Researcher: The target is the Na(+)/H(+) antiporter NhaA 2 from an unclassified Anaeromyxobacter, possibly just one domain of it.

Target sequence: MLYEYSDYECPFCARSHEANKPILASRPDVKVVRRHFPLDDTCNPKLTRPFHVGACDLARAAICAEAQGRFEQMDDALFRNQAQKAPVRELARRIGLDVPRFDACLSSPETEKRLADDIESAIQAGVRGTPSYVYGGKVYPGDLATLLGAKPAATSGG

Starting minibinder: MSEELIKEFEEKLRKLFERIKNMNPEDMQKEFEELLKKAREMIEYADEIYESGMKLLKELSKDLPESRREDILFYFEFAYVKEFLLKD

Modeller: All structures and binding effects here are a prediction model's plausible guesses, not measurements.

Researcher: What do the binder replacements E70F and F78Y do?

Modeller: They are predicted to be beneficial and become the baseline. Position 70, on the binder's fourth helix, trades a salt bridge with target Arg15 for ring contacts with Phe12, Arg15 and Asp143. Tyr78 keeps the old contacts with target Arg128, Gly129 and Pro141. Covering Phe12 may help, but neither replacement is isolated.

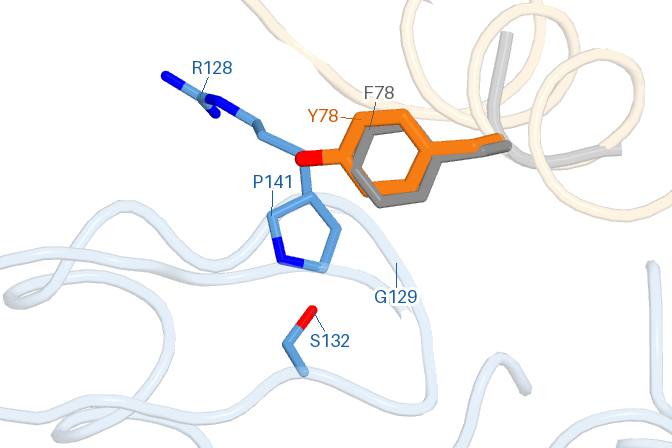
F78Y beside target Arg128, Gly129, Ser132 and Pro141, with the old side chain gray, the new orange and target residues blue. These views use one predicted model apiece and draw its polar contacts as dashes; a bond that most other predictions lack is treated as absent in the text.

Researcher: What about F74V with V81I, on the same helix?

Modeller: The modelled interaction gets much weaker. Phe74 spans target Phe12, Pro131, Pro141 and Gly142, whereas valine reaches only Phe12. Position 81 touches target Phe51 either way, so the missing ring is the likelier cause.

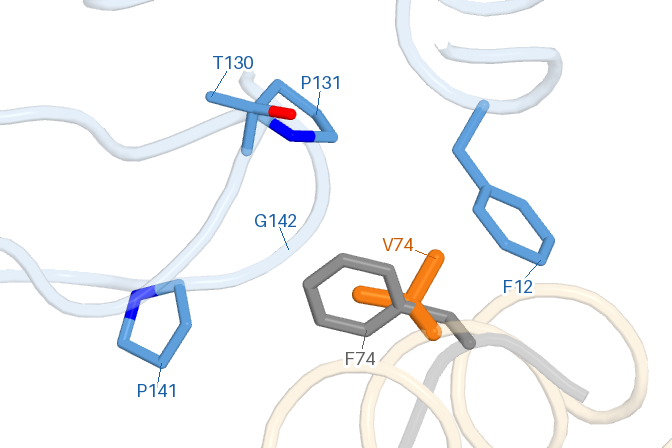
F74V with target Phe12, Pro131, Pro141 and Gly142.

Researcher: And F70Y with Y78N?

Modeller: This mutant comes out behind in the prediction. Tyr70 keeps target Phe12 and Arg15 but loses Asp143. Asn78 only grazes the Arg128, Gly129 and Pro141 surface, probably being too short to cover it.

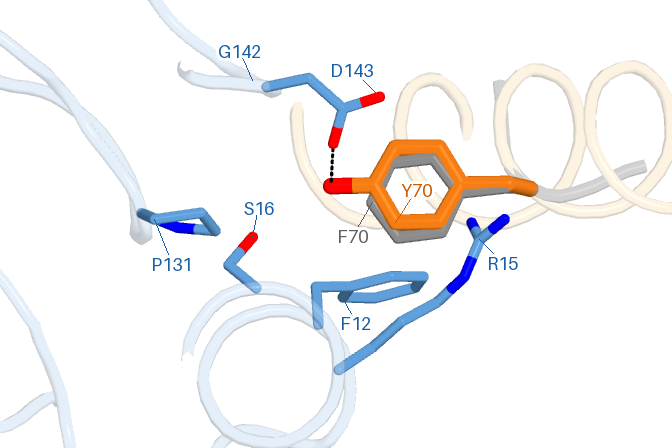
F70Y near target Phe12, Arg15 and Asp143.

Researcher: How does Y78H fare with V81I?

Modeller: It is predicted to be neutral, so the baseline stays. His78 loses target Gly129 but still rests against Arg128 and Pro141, and Ile81 retains Phe51. A smaller ring seems adequate at 78, and tolerance of Ile81 points further to F74V as the earlier problem.

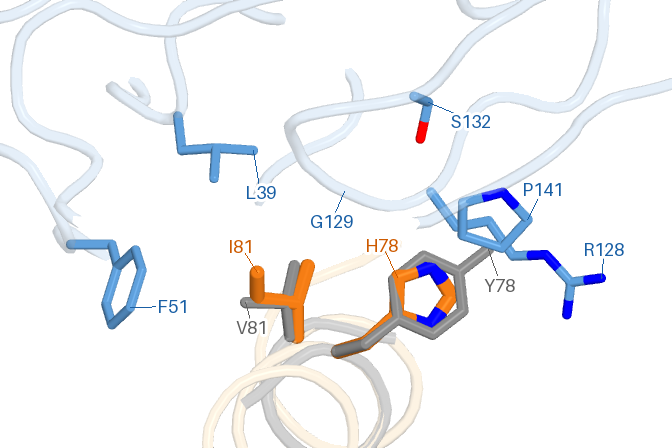
Y78H and V81I with target Phe51, Arg128, Gly129 and Pro141.

Researcher: What happens with Y50W and L85Y?

Modeller: The modelled interaction weakens sharply. Tyr50, on the binder's third helix, touches target Phe51, but tryptophan finds no lasting contact. Tyr85 keeps leucine's backbone hydrogen bonds to target Thr48 and adds contact with Pro50, while binder Lys87 loses side-chain packing against target Lys46. The larger rings may fit poorly here.

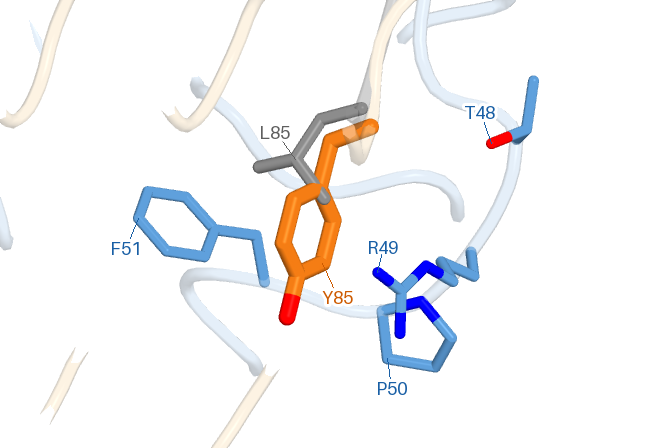
L85Y beside target Thr48, Arg49, Pro50 and Phe51.

Researcher: And E66K with F84Y?

Modeller: The pair is predicted to be deleterious. Binder Glu66 forms a salt bridge with target Arg15, which the like-charged lysine hardly approaches. Either ring at 84 only brushes target Thr48 and Arg49, so the charge reversal is the more plausible cause.

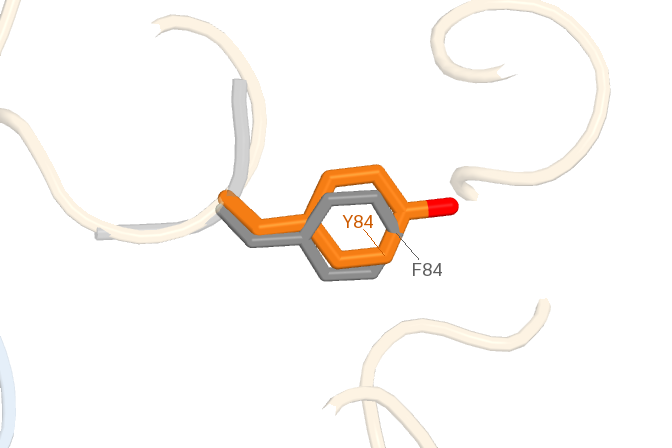
F84Y, with no target residue close enough to draw.

Researcher: Suppose F84Y comes with Y78E instead?

Modeller: That falls far behind in the prediction. Tyr84 remains peripheral, while Glu78 gives up the ring's packing and scarcely meets target Arg128 or Pro141. Despite the nearby arginine, this spot seems to prefer a flat ring to a negative charge.

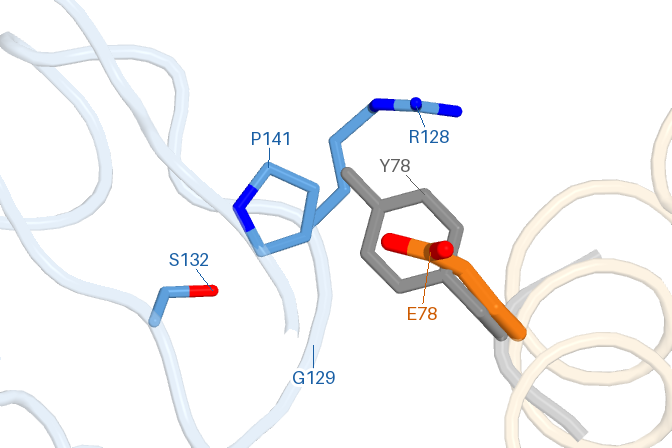
Y78E near target Arg128, Gly129, Ser132 and Pro141.

Researcher: What do F84I and L85V do?

Modeller: The modelled interaction gets stronger, and both enter the baseline. Ile84 stays marginal. Val85, at the end of the fourth helix, keeps the backbone hydrogen bonds to target Thr48 and contacts with Arg49 and Phe51, and adds Leu47. Binder Lys82 also gains a backbone hydrogen bond to target Arg128, though Lys87 loses one to Lys46. Compact valine may sit more snugly, but the pair shares the credit.

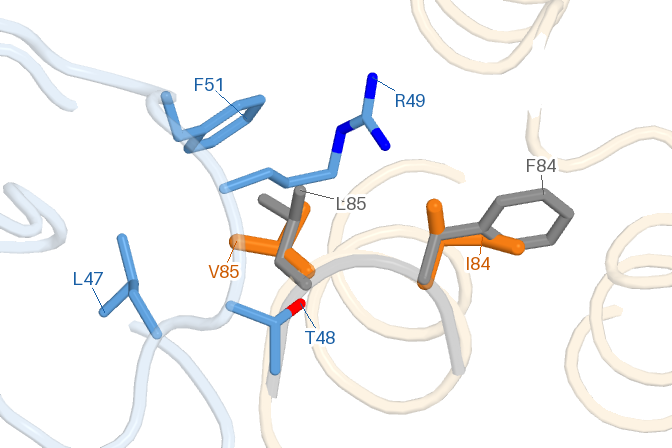
L85V and F84I with target Leu47, Thr48, Arg49 and Phe51.

Researcher: How about Y50F, Y80N and K87M?

Modeller: They are predicted to be strongly deleterious. Target Phe51 loses steady contact with binder positions 50 and 77, and Asn80 barely reaches it. In the binder's tail, Met87 lacks lysine's hydrogen bond to the backbone of target Pro45. Either uncovering Phe51 or losing that bond could matter.

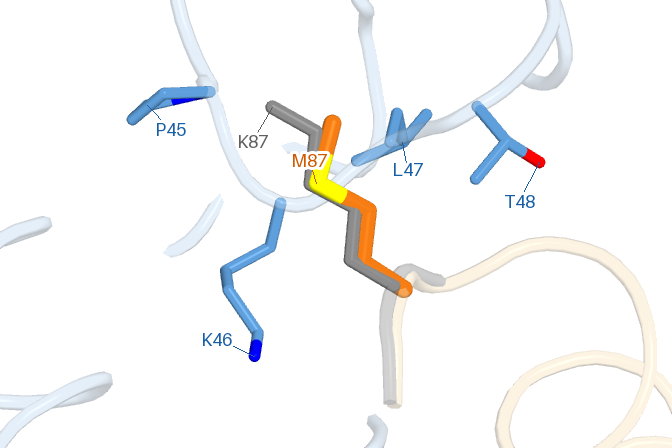
K87M beside target Pro45, Lys46, Leu47 and Thr48.

Researcher: And Q29I with E66H?

Modeller: This mutant comes out behind in the prediction. Position 29, on the second helix, loses only a glancing contact with target Pro141. His66 forfeits the salt bridge to target Arg15, as lysine does, suggesting that the acid is useful.

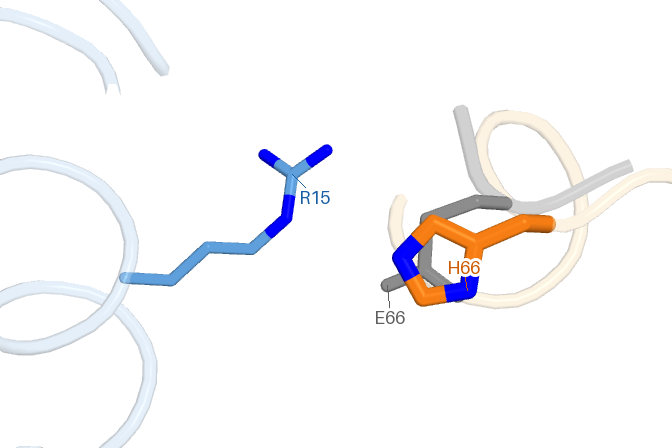
E66H near target Arg15.

Researcher: What about Y50F, V85I and K87I?

Modeller: The modelled interaction is much weaker. Phe50 holds on to target Phe51 here, and Ile85 keeps valine's partners. Ile87 loses hydrogen bonds to target Pro45 and Arg128, though it gains one to Lys46. The Pro45 bond presumably needs lysine's amino group, but its loss isn't isolated.

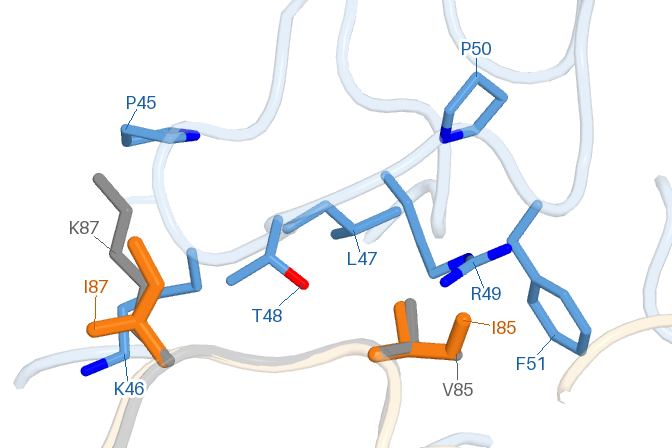
V85I and K87I along the target stretch from Pro45 to Phe51.

Researcher: What comes of L73V with F74H?

Modeller: A large predicted loss. Unlike Leu73, the shorter Val73 has no stable contact with target Phe12. His74 touches target Pro11 and Phe12 but leaves Pro131, Pro141 and Gly142. Both replacements remove nonpolar surface from a patch that seems to need it.

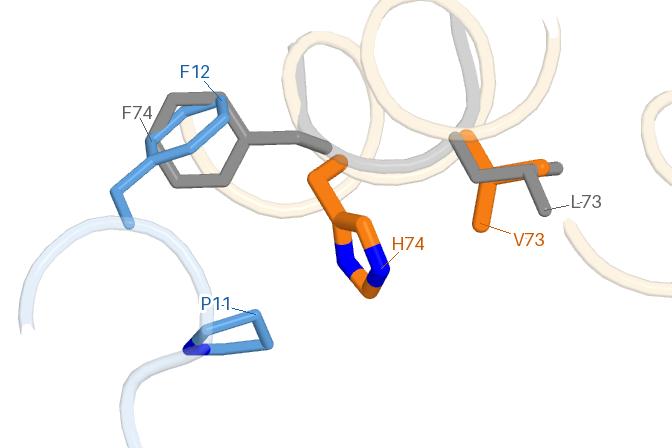
F74H and L73V near target Pro11 and Phe12, with the old binder laid onto the new pose.

Researcher: And F74H with I20V and K87P?

Modeller: These also land far behind in the prediction. Position 20, on the first helix, has no steady target contact either way. His74 loses target Pro141. Pro87 has neither a backbone NH nor an amino group to donate, and retains only contact with target Thr48, shedding lysine's hydrogen bonds.

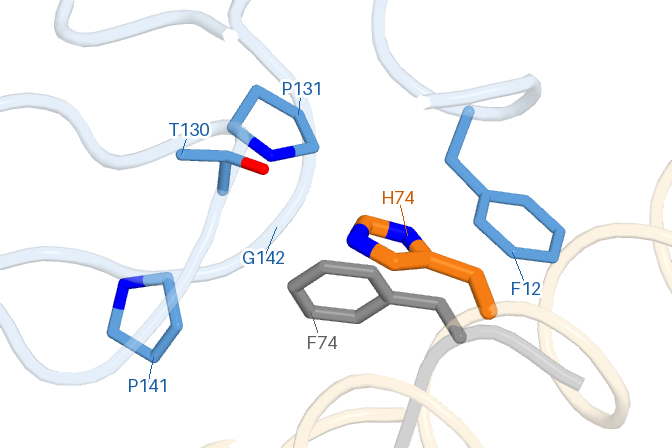
F74H with target Phe12, Pro131, Pro141 and Gly142.

Researcher: How do I43Y, L86V and K87V fare?

Modeller: They are predicted to be strongly deleterious. Tyr43, in a binder loop, gains a hydrogen bond to target Thr48 and firmer contact with Arg49. But Val86 keeps only target Lys46, losing leucine's reach to Leu47 and Arg128, and Val87 loses the Pro45 bond. The tail's losses apparently outweigh the new contacts.

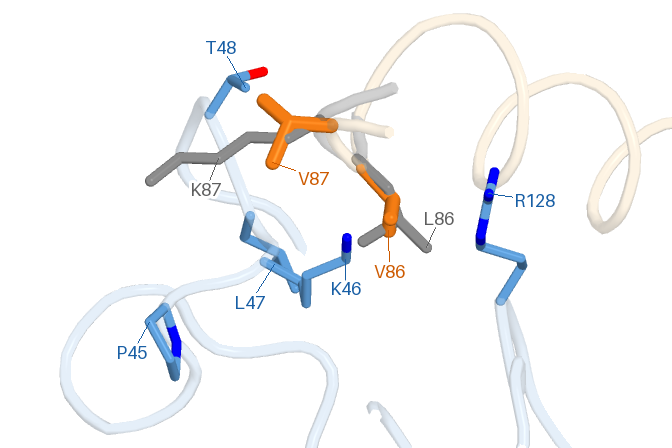
K87V and L86V with target Pro45, Lys46, Leu47, Thr48 and Arg128.

Researcher: What about Y50S, L73A and Y80F?

Modeller: The modelled interaction gets weaker. Ser50 and binder Glu77 lose target Phe51, although Phe80 retains it. Ala73 still touches target Phe12, with less side chain to offer. Thinner coverage of both target rings may be responsible.

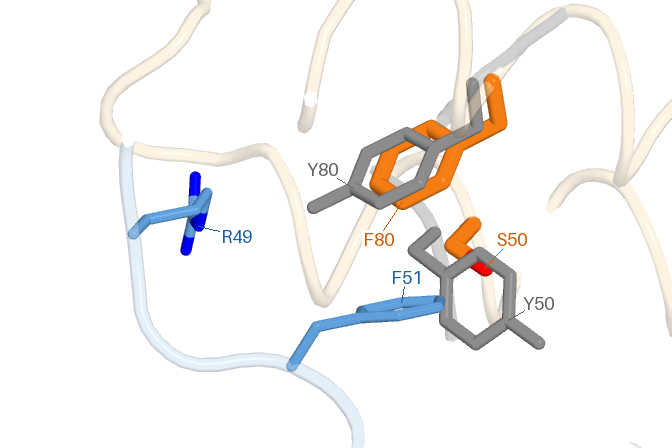
Y80F and Y50S near target Arg49 and Phe51.

Researcher: And D47E, F70I and L86M?

Modeller: This mutant comes out ahead in the prediction and becomes the baseline. Glu47, on the third helix, loses aspartate's salt bridge to target Arg49, so that bridge appears dispensable. Ile70 keeps target Phe12 and Arg15 without a ring. Met86 retains target Lys46, Leu47 and Arg128 and adds Phe37. Its long, flexible side chain may explain the gain, though it isn't tested alone.

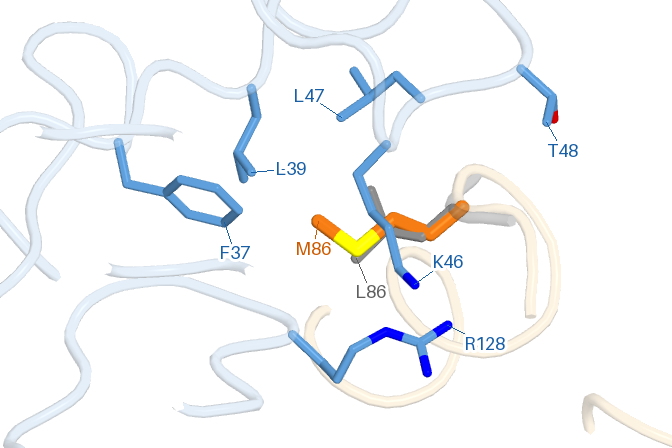
L86M among target Phe37, Lys46, Leu47 and Arg128.

Researcher: What happens with I70F and F74N?

Modeller: The modelled interaction becomes far weaker. Phe70 adds target Pro11, but small, polar Asn74 keeps only Phe12, abandoning Pro131, Pro141 and Gly142. Binder Leu73 and Tyr78 also lose target Phe12 and Arg128, respectively. Since earlier baselines carry Phe70, suspicion falls on Asn74.

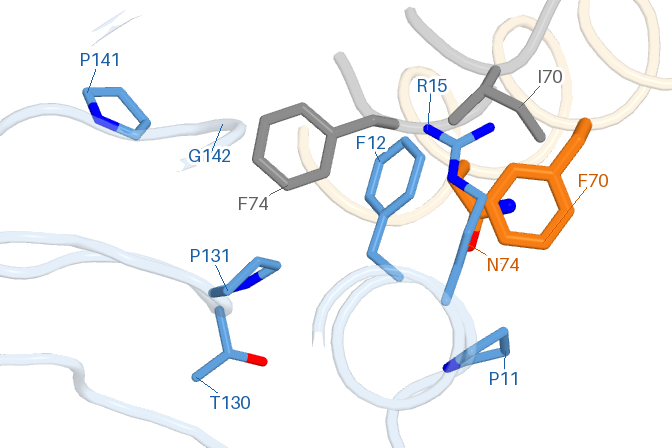
F74N and I70F with target Pro11, Phe12, Arg15, Pro131 and Pro141.

Researcher: And F74M with E77H?

Modeller: They are predicted to be deleterious. Met74 keeps target Phe12 and Gly142 but misses Pro131 and Pro141, while His77 touches Phe12 and Phe51 as glutamate does. New hydrogen bonds from binder Tyr75 and Tyr78 to target Pro141 and Ser132 evidently don't compensate. Methionine may only partly substitute for the ring.

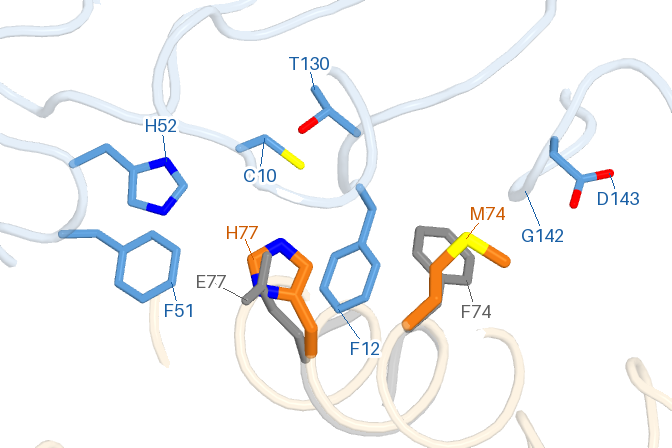
F74M and E77H with target Phe12, Phe51 and Gly142.

Researcher: Which design is best overall?

Modeller: The one carrying D47E, E70I, F78Y, F84I, L85V and L86M relative to the start. It comes out far ahead of the starting design in the prediction, with a confidently modelled interface.

Final sequence: MSEELIKEFEEKLRKLFERIKNMNPEDMQKEFEELLKKAREMIEYAEEIYESGMKLLKELSKDLPESRRIDILFYFEYAYVKEIVMKD

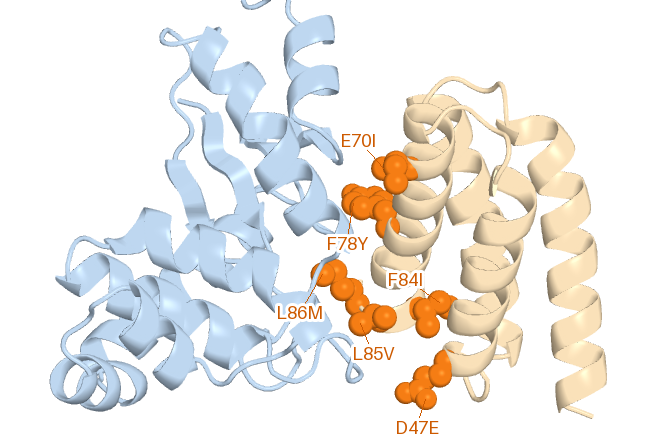
The final complex, with the target pale blue, the binder pale orange and side chains that differ from the start as orange spheres.

Researcher: What does this target want from a binder?

Modeller: The predictions favor a largely nonpolar face on the fourth helix and a hydrogen-bonded tail, though all the evidence comes from combined replacements. On the helix, they favor Phe74 across target Phe12, Pro131 and Pro141, flanked by Leu73 and a hydrophobic residue at 70. Position 78 suits a ring against target Arg128 and Pro141, and 66 an acid facing Arg15. Binder Tyr50, Tyr80 and valine or isoleucine at 81 cover target Phe51.

Toward the tail, they favor compact Val85 with its backbone bonded to target Thr48, a long nonpolar residue such as Met86 reaching target Phe37, and Lys87 bonded to target Pro45. They argue against replacing Phe74 or Lys87, putting asparagine or glutamate at 78, removing the acid at 66, shortening 86, or uncovering target Phe51.